Student: Which surface does this minibinder cover on its target, a DUF7793 domain-containing protein from Bacteroidota?

The target sequence is MDHKMWYDTDNDILCLEFTRDYLLEDVDPVINRSIELLEGKPYRQMMIFISKTAKVENRETREKTSQAFVTANIQDVAFVGGSAANRMIAKVMLKTGAVKTQGDFFKSKENGIQWLKSKR

The starting binder is SLREEIKELYEQLAKVIGKDDEESMDILIAIAQKIDELGDESIDLDQAYPWHHAGNGPAVLKAINDWLNN

Predicted structure:
């Protein structure tokens, strides 16, 4: 998987940055890596850097990603940047079904970090 | 052209918005993707006209139509 995922130990936040289009085949590897990186960590919080140019493949990819928030037990997610279309996709994923993850959208990483910390 | 494709999608959206939320959302995403391809930042459907299930369909349609006519 060539999307970037890391744990920010200074802020205790799981981070994801898309390096290309987000495909259906990427969803399970992203879920699995999220579970790995959050094991033993104090919070269930994530920051996603949304590309202006990368596309989410289709409705099935969106629906499977919505379930991923539930599977990885993500409590809060901050989305940073992105295009209008990609922010719409993120909003759709958060509003789907049984997803209880709190999400919000920010222009800067700093504001996203502040918001996530406010939820602790 | 991308603008002609957006106009066709707008007409489809007008038929389903408020009636089929999943189809409406797919069409709105397609419109936003094509506006992004144009590199046109004069309209941001995500920020200017929130389009969740709260019944603001007429406002969303108006925003797209106004953009198409400018």

Tutor: A mostly helical patch, where the target's nonpolar A84, A85, M88, I89 and V92 lie among its polar S83 and positively charged K55, R59, R62, R87, K91 and K95. The binder meets it with helices 2 and 3. All structures and outcomes here are predicted, not measured.

Student: What does E23Q+L28Y do to the binder?

Tutor: Predicted binding is unchanged, so the starting design remains the running best. On helix 2, Y28 rests against target M88, which leucine only grazes, while position 23 stays at the fringe of target R59.

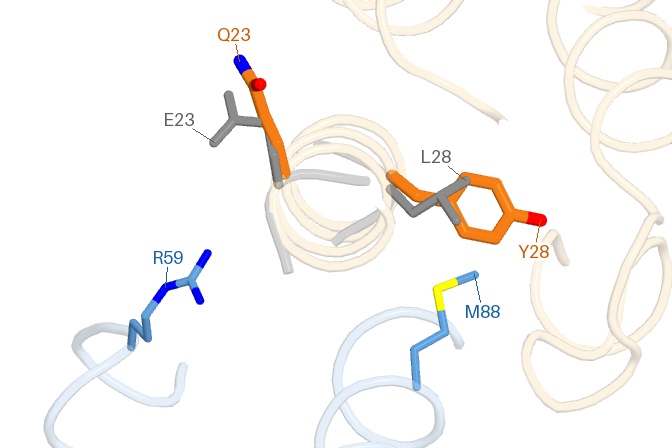
E23Q+L28Y beside target R59 and M88, with old side chains gray, new ones orange and target residues blue. Dashes in these pictures mark polar contacts in a single prediction; a bond that most other predictions lack is treated as absent in the text.

Student: And A48V?

Tutor: It is predicted to bind far better and becomes the running best. Neither residue at this helix 3 position steadily touches the target, but binder D46 and Y49 now meet target M88. Valine may act indirectly, by adjusting how the helix sits.

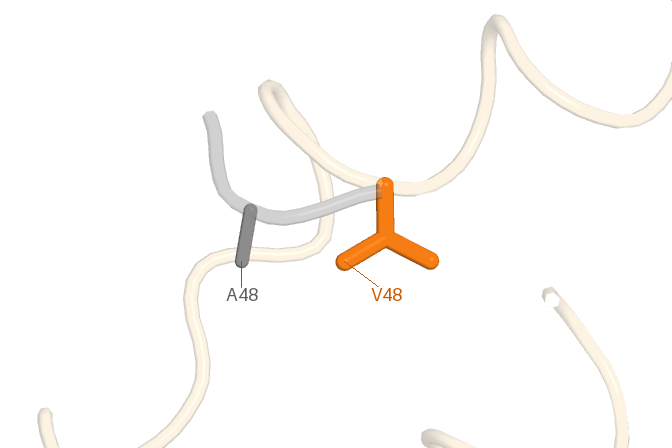
A48V, with the old binder laid onto the new pose and no target residue close enough to draw.

Student: What about S1G?

Tutor: Predicted binding stays about level, and serine stays. Neither residue, at the very start of the chain, makes lasting contact with the target.

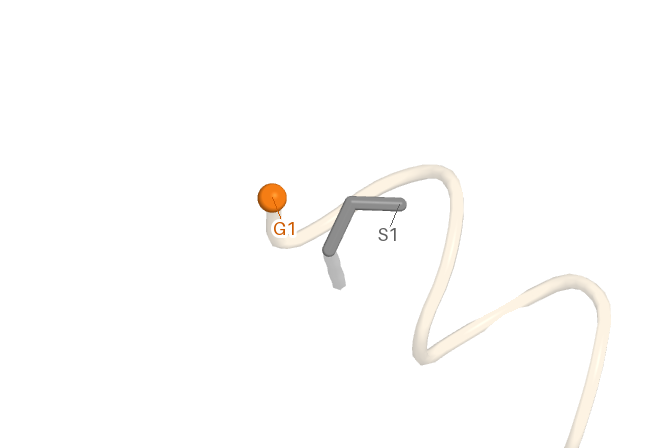
S1G, with no target residue close enough to draw.

Student: How does L28Y fare alone?

Tutor: On the running best, it is expected to hurt badly. Tyrosine reaches target M88, but binder M25 and L45 lose it, even as binder W51 gains target K91 and K95. The ring may crowd the arrangement that comes with V48.

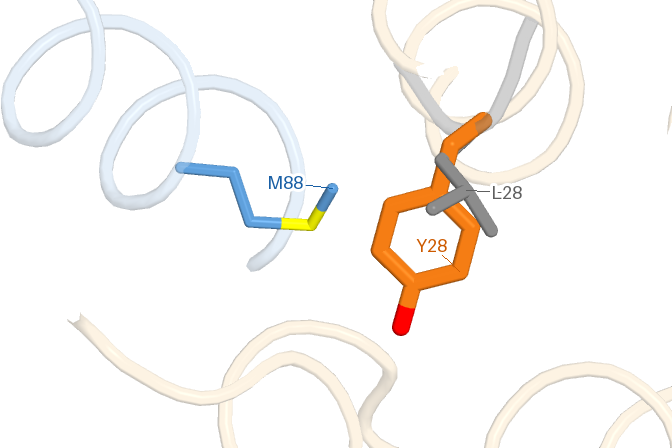
L28Y beside target M88.

Student: What happens with Q33E?

Tutor: Predicted binding is reduced. Either side chain lies against target A85 from helix 2, but binder D44 loses its salt bridge to target R87, and binder L45 leaves target M88. A charge may be costly beside this nonpolar spot.

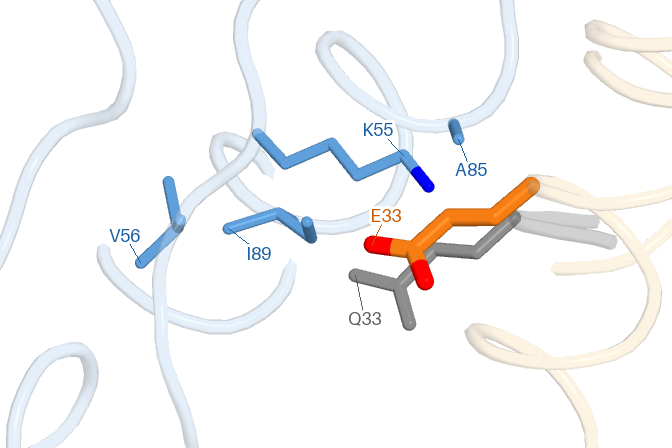
Q33E with target K55, V56, A85 and I89.

Student: And L45N+Y49E?

Tutor: This variant is predicted to bind far worse, and it cannot be placed reliably on the target. Both original helix 3 residues cover target M88. Polar replacements probably suit methionine poorly, though neither change can be blamed alone.

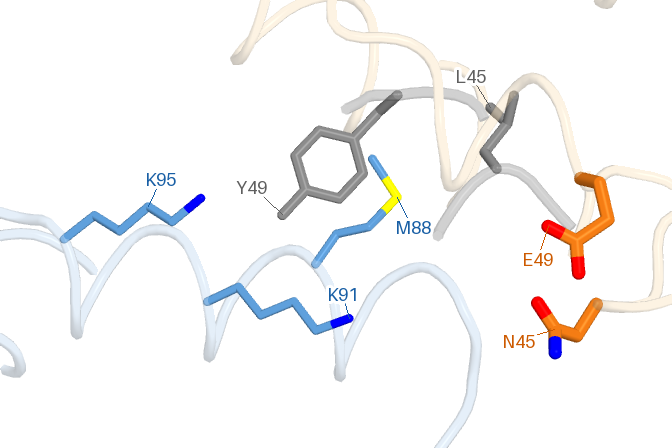
L45N+Y49E laid onto the earlier design's pose, with target M88, K91 and K95.

Student: What does E37W do?

Tutor: It is expected to hurt. E37, on helix 2, lies along target K55 and forms a salt bridge with it. Tryptophan cannot pair charges and finds no steady contact, which likely explains the loss.

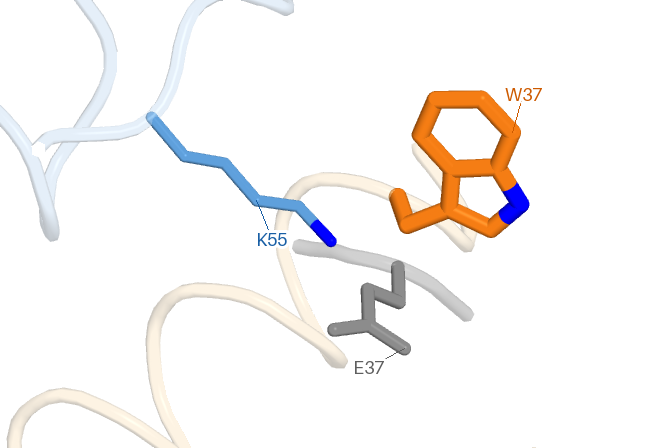
E37W with target K55.

Student: How about E22A+M25I?

Tutor: Predicted binding is essentially unchanged, so the pair is not kept. On helix 2, A22 gives up a salt bridge to target R59, while I25 holds target V92 but loses target M88. Binder W51 gains target K91 and V92, perhaps compensating.

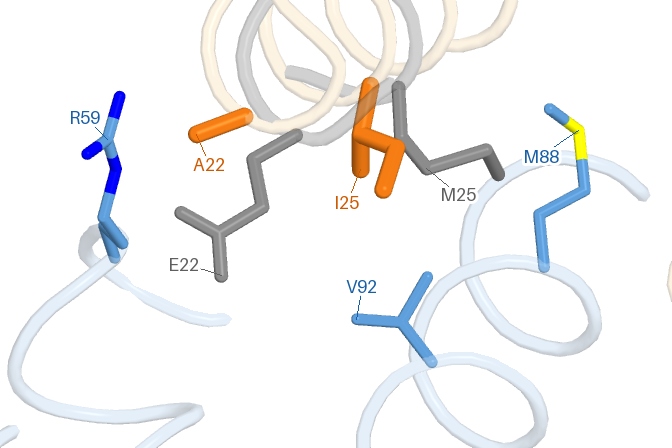
E22A+M25I with target R59, M88 and V92.

Student: And D46G?

Tutor: Predicted binding falls sharply, leaving the binder's placement uncertain. D46 bridges to target R87 and K91 and touches target A84 and M88. Glycine removes that side chain and may also loosen helix 3.

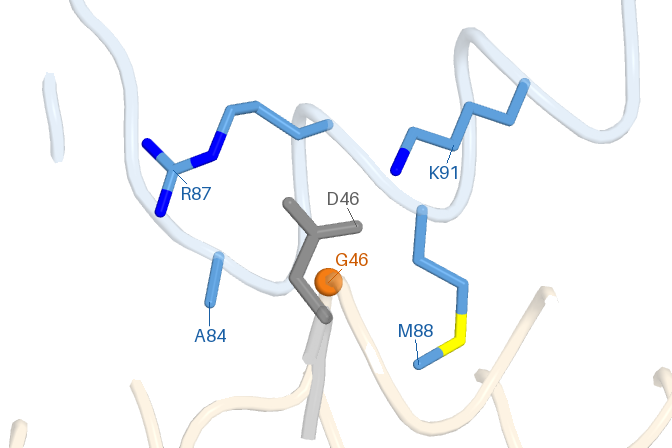
D46G with target A84, R87, M88 and K91.

Student: What comes of D36V?

Tutor: It is predicted to bind far worse, with no dependable bound structure. From helix 2, D36 hydrogen-bonds to target S83 and the backbone of target A85. Valine's side chain can do neither, so an anchor is probably lost.

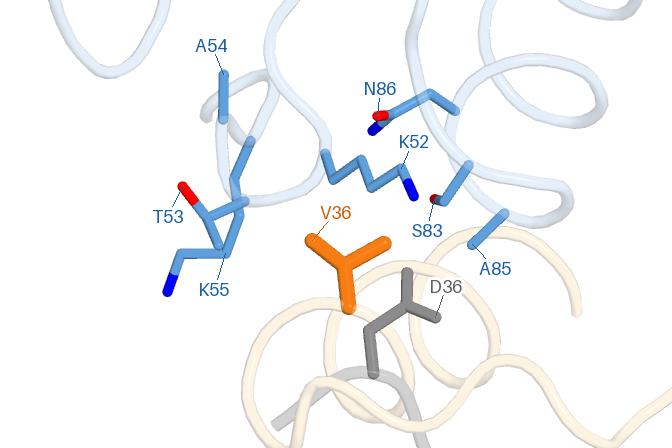
D36V with nearby target residues, including K55, S83, A85 and N86.

Student: What about E37F+D44A?

Tutor: Predicted binding is greatly reduced. Binder position 37 loses its salt bridge to target K55, and loop position 44 loses its bridge to target R87. Neither replacement engages the target steadily. Lost charge pairing is a plausible cause, but the changes' shares are unknown.

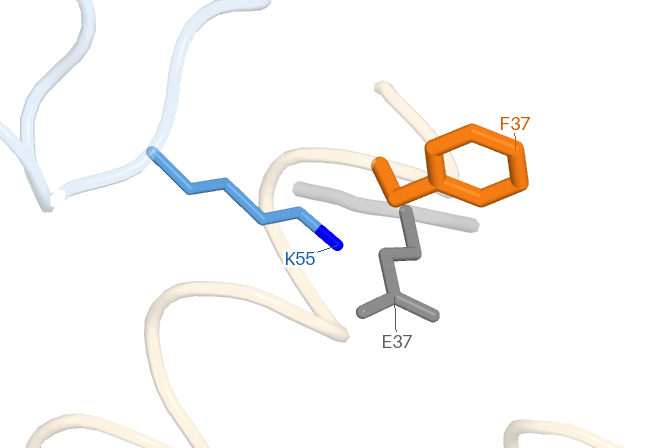
E37F with target K55.

Student: And E22D+M25I?

Tutor: This pair is expected to hurt. D22 keeps the salt bridge to target R59 and I25 keeps target V92, but binder positions 25 and 45 both lose target M88. Since E22A+M25I is neutral, aspartate seems less suitable than alanine here, perhaps because it favors helices less.

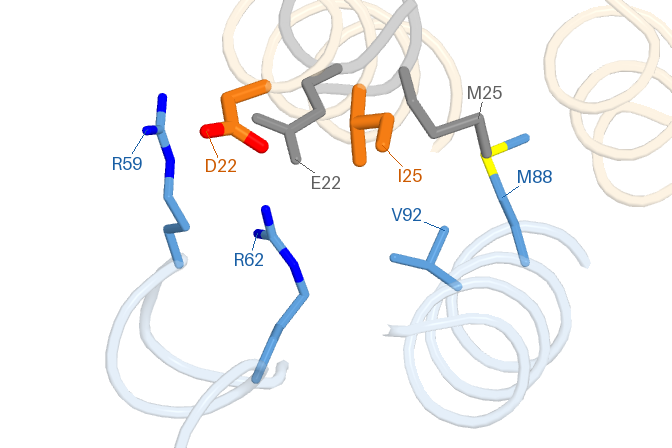
E22D+M25I with target R59, R62, M88 and V92.

Student: How does D36E+Y49W do?

Tutor: It is predicted to bind worse. E36 keeps aspartate's hydrogen bonds and adds the backbone of target A84, while W49 shifts from target M88 to target K91, V92 and K95. Meanwhile, binder D44 loses target R87 and binder D46 loses target M88. The larger side chains may shift the fit, though their effects cannot be separated.

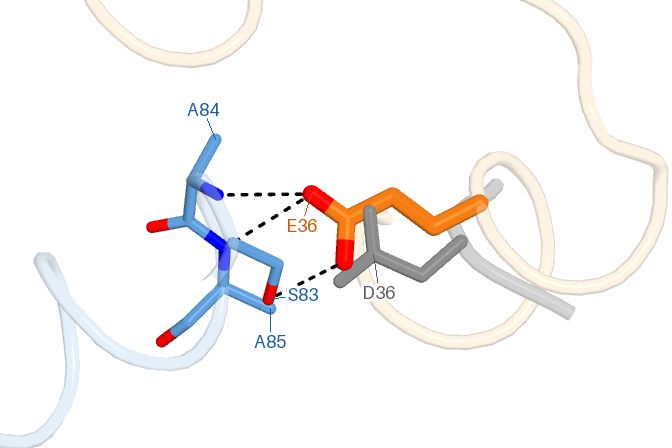
D36E with target S83, A84 and A85.

Student: What about E22A+H52F?

Tutor: Predicted binding is improved, making this the running best. A22 drops the salt bridge to target R59, and position 52 on helix 3 has no steady target contact before or after. Elsewhere, binder L28 gains target M88 and binder Y49 gains target V92, while binder D44 loses target R87. These contacts don't clearly explain the gain, and neither change earns sole credit.

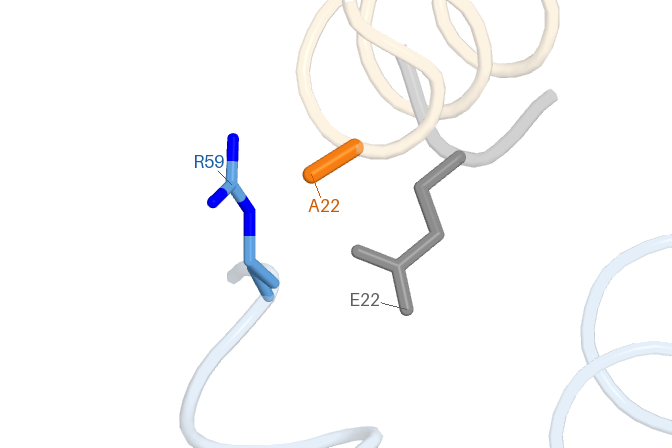
E22A with target R59.

Student: And M25I by itself?

Tutor: It is expected to help and is carried forward. Isoleucine sits against target V92 as methionine does, while binder D46 gains a backbone hydrogen bond with target K91. The stiffer, branched side chain may fit this version of the interface, although the earlier pairs containing it bring no gain.

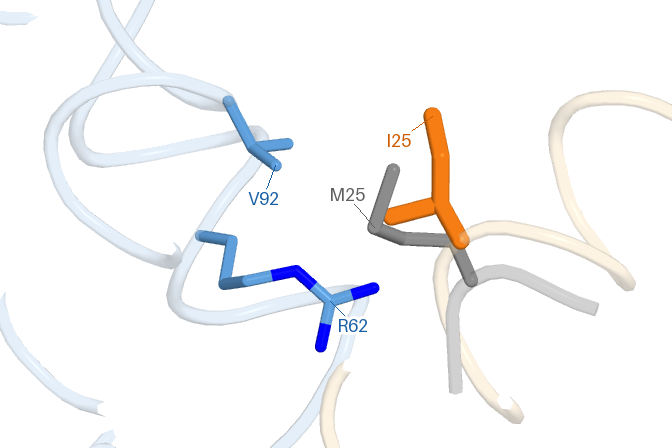
M25I with target R62 and V92.

Student: What does V48W do?

Tutor: Predicted binding is about the same, so valine stays. By now V48 touches target M88, and tryptophan does too. Binder I29 gains that methionine while binder L28 and Y49 lose it, so the extra bulk seems only to redistribute the packing.

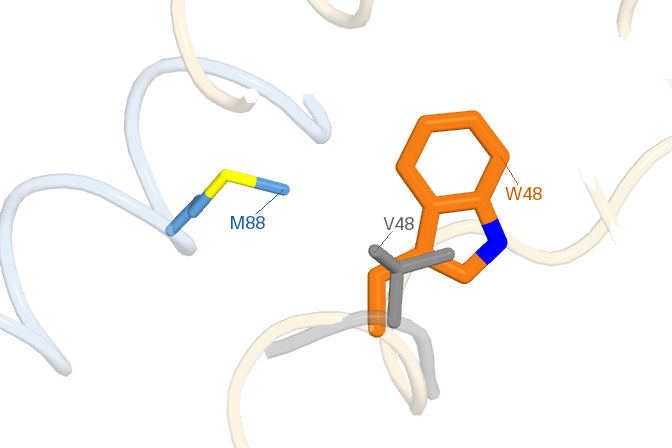
V48W beside target M88.

Student: Which design comes out best overall?

Tutor: The one carrying E22A+M25I+A48V+H52F. It is predicted to bind far better than the start, with a confidently modelled interface.

Its sequence is SLREEIKELYEQLAKVIGKDDAESIDILIAIAQKIDELGDESIDLDQVYPWFHAGNGPAVLKAINDWLNN

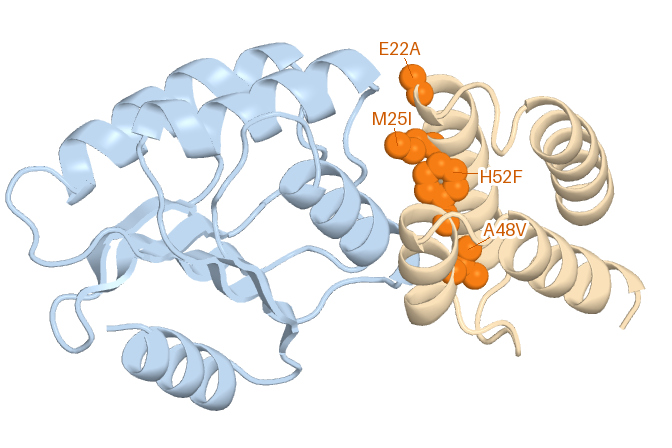
The final complex, with the target pale blue, the binder pale orange and the side chains of E22A+M25I+A48V+H52F as orange spheres.

Student: So what does this target want from a binder?

Tutor: The predictions favor a nonpolar center with well-placed acids around it. Binder L28, A32, V48 and Y49 surround target M88, while binder I25, I29 and L45 cover target V92, I89 and A84, respectively. Binder D36 supplies hydrogen bonds at target S83 and A85. For salt bridges, binder D46 pairs with target R87 and K91, binder E37 with target K55, and binder D26, which no variant tests, with target R59 and R62.

They also favor valine over alanine at binder position 48, and A22 together with F52, so not every salt bridge is needed and changes without direct contact can matter. They disfavor removing the acids at binder positions 36, 37 and 46, adding one at 33, or putting polar side chains at 45 and 49 together. Larger rings around target M88 are neutral at best, so the predictions favor keeping the side chains there nonpolar and no bulkier than they are.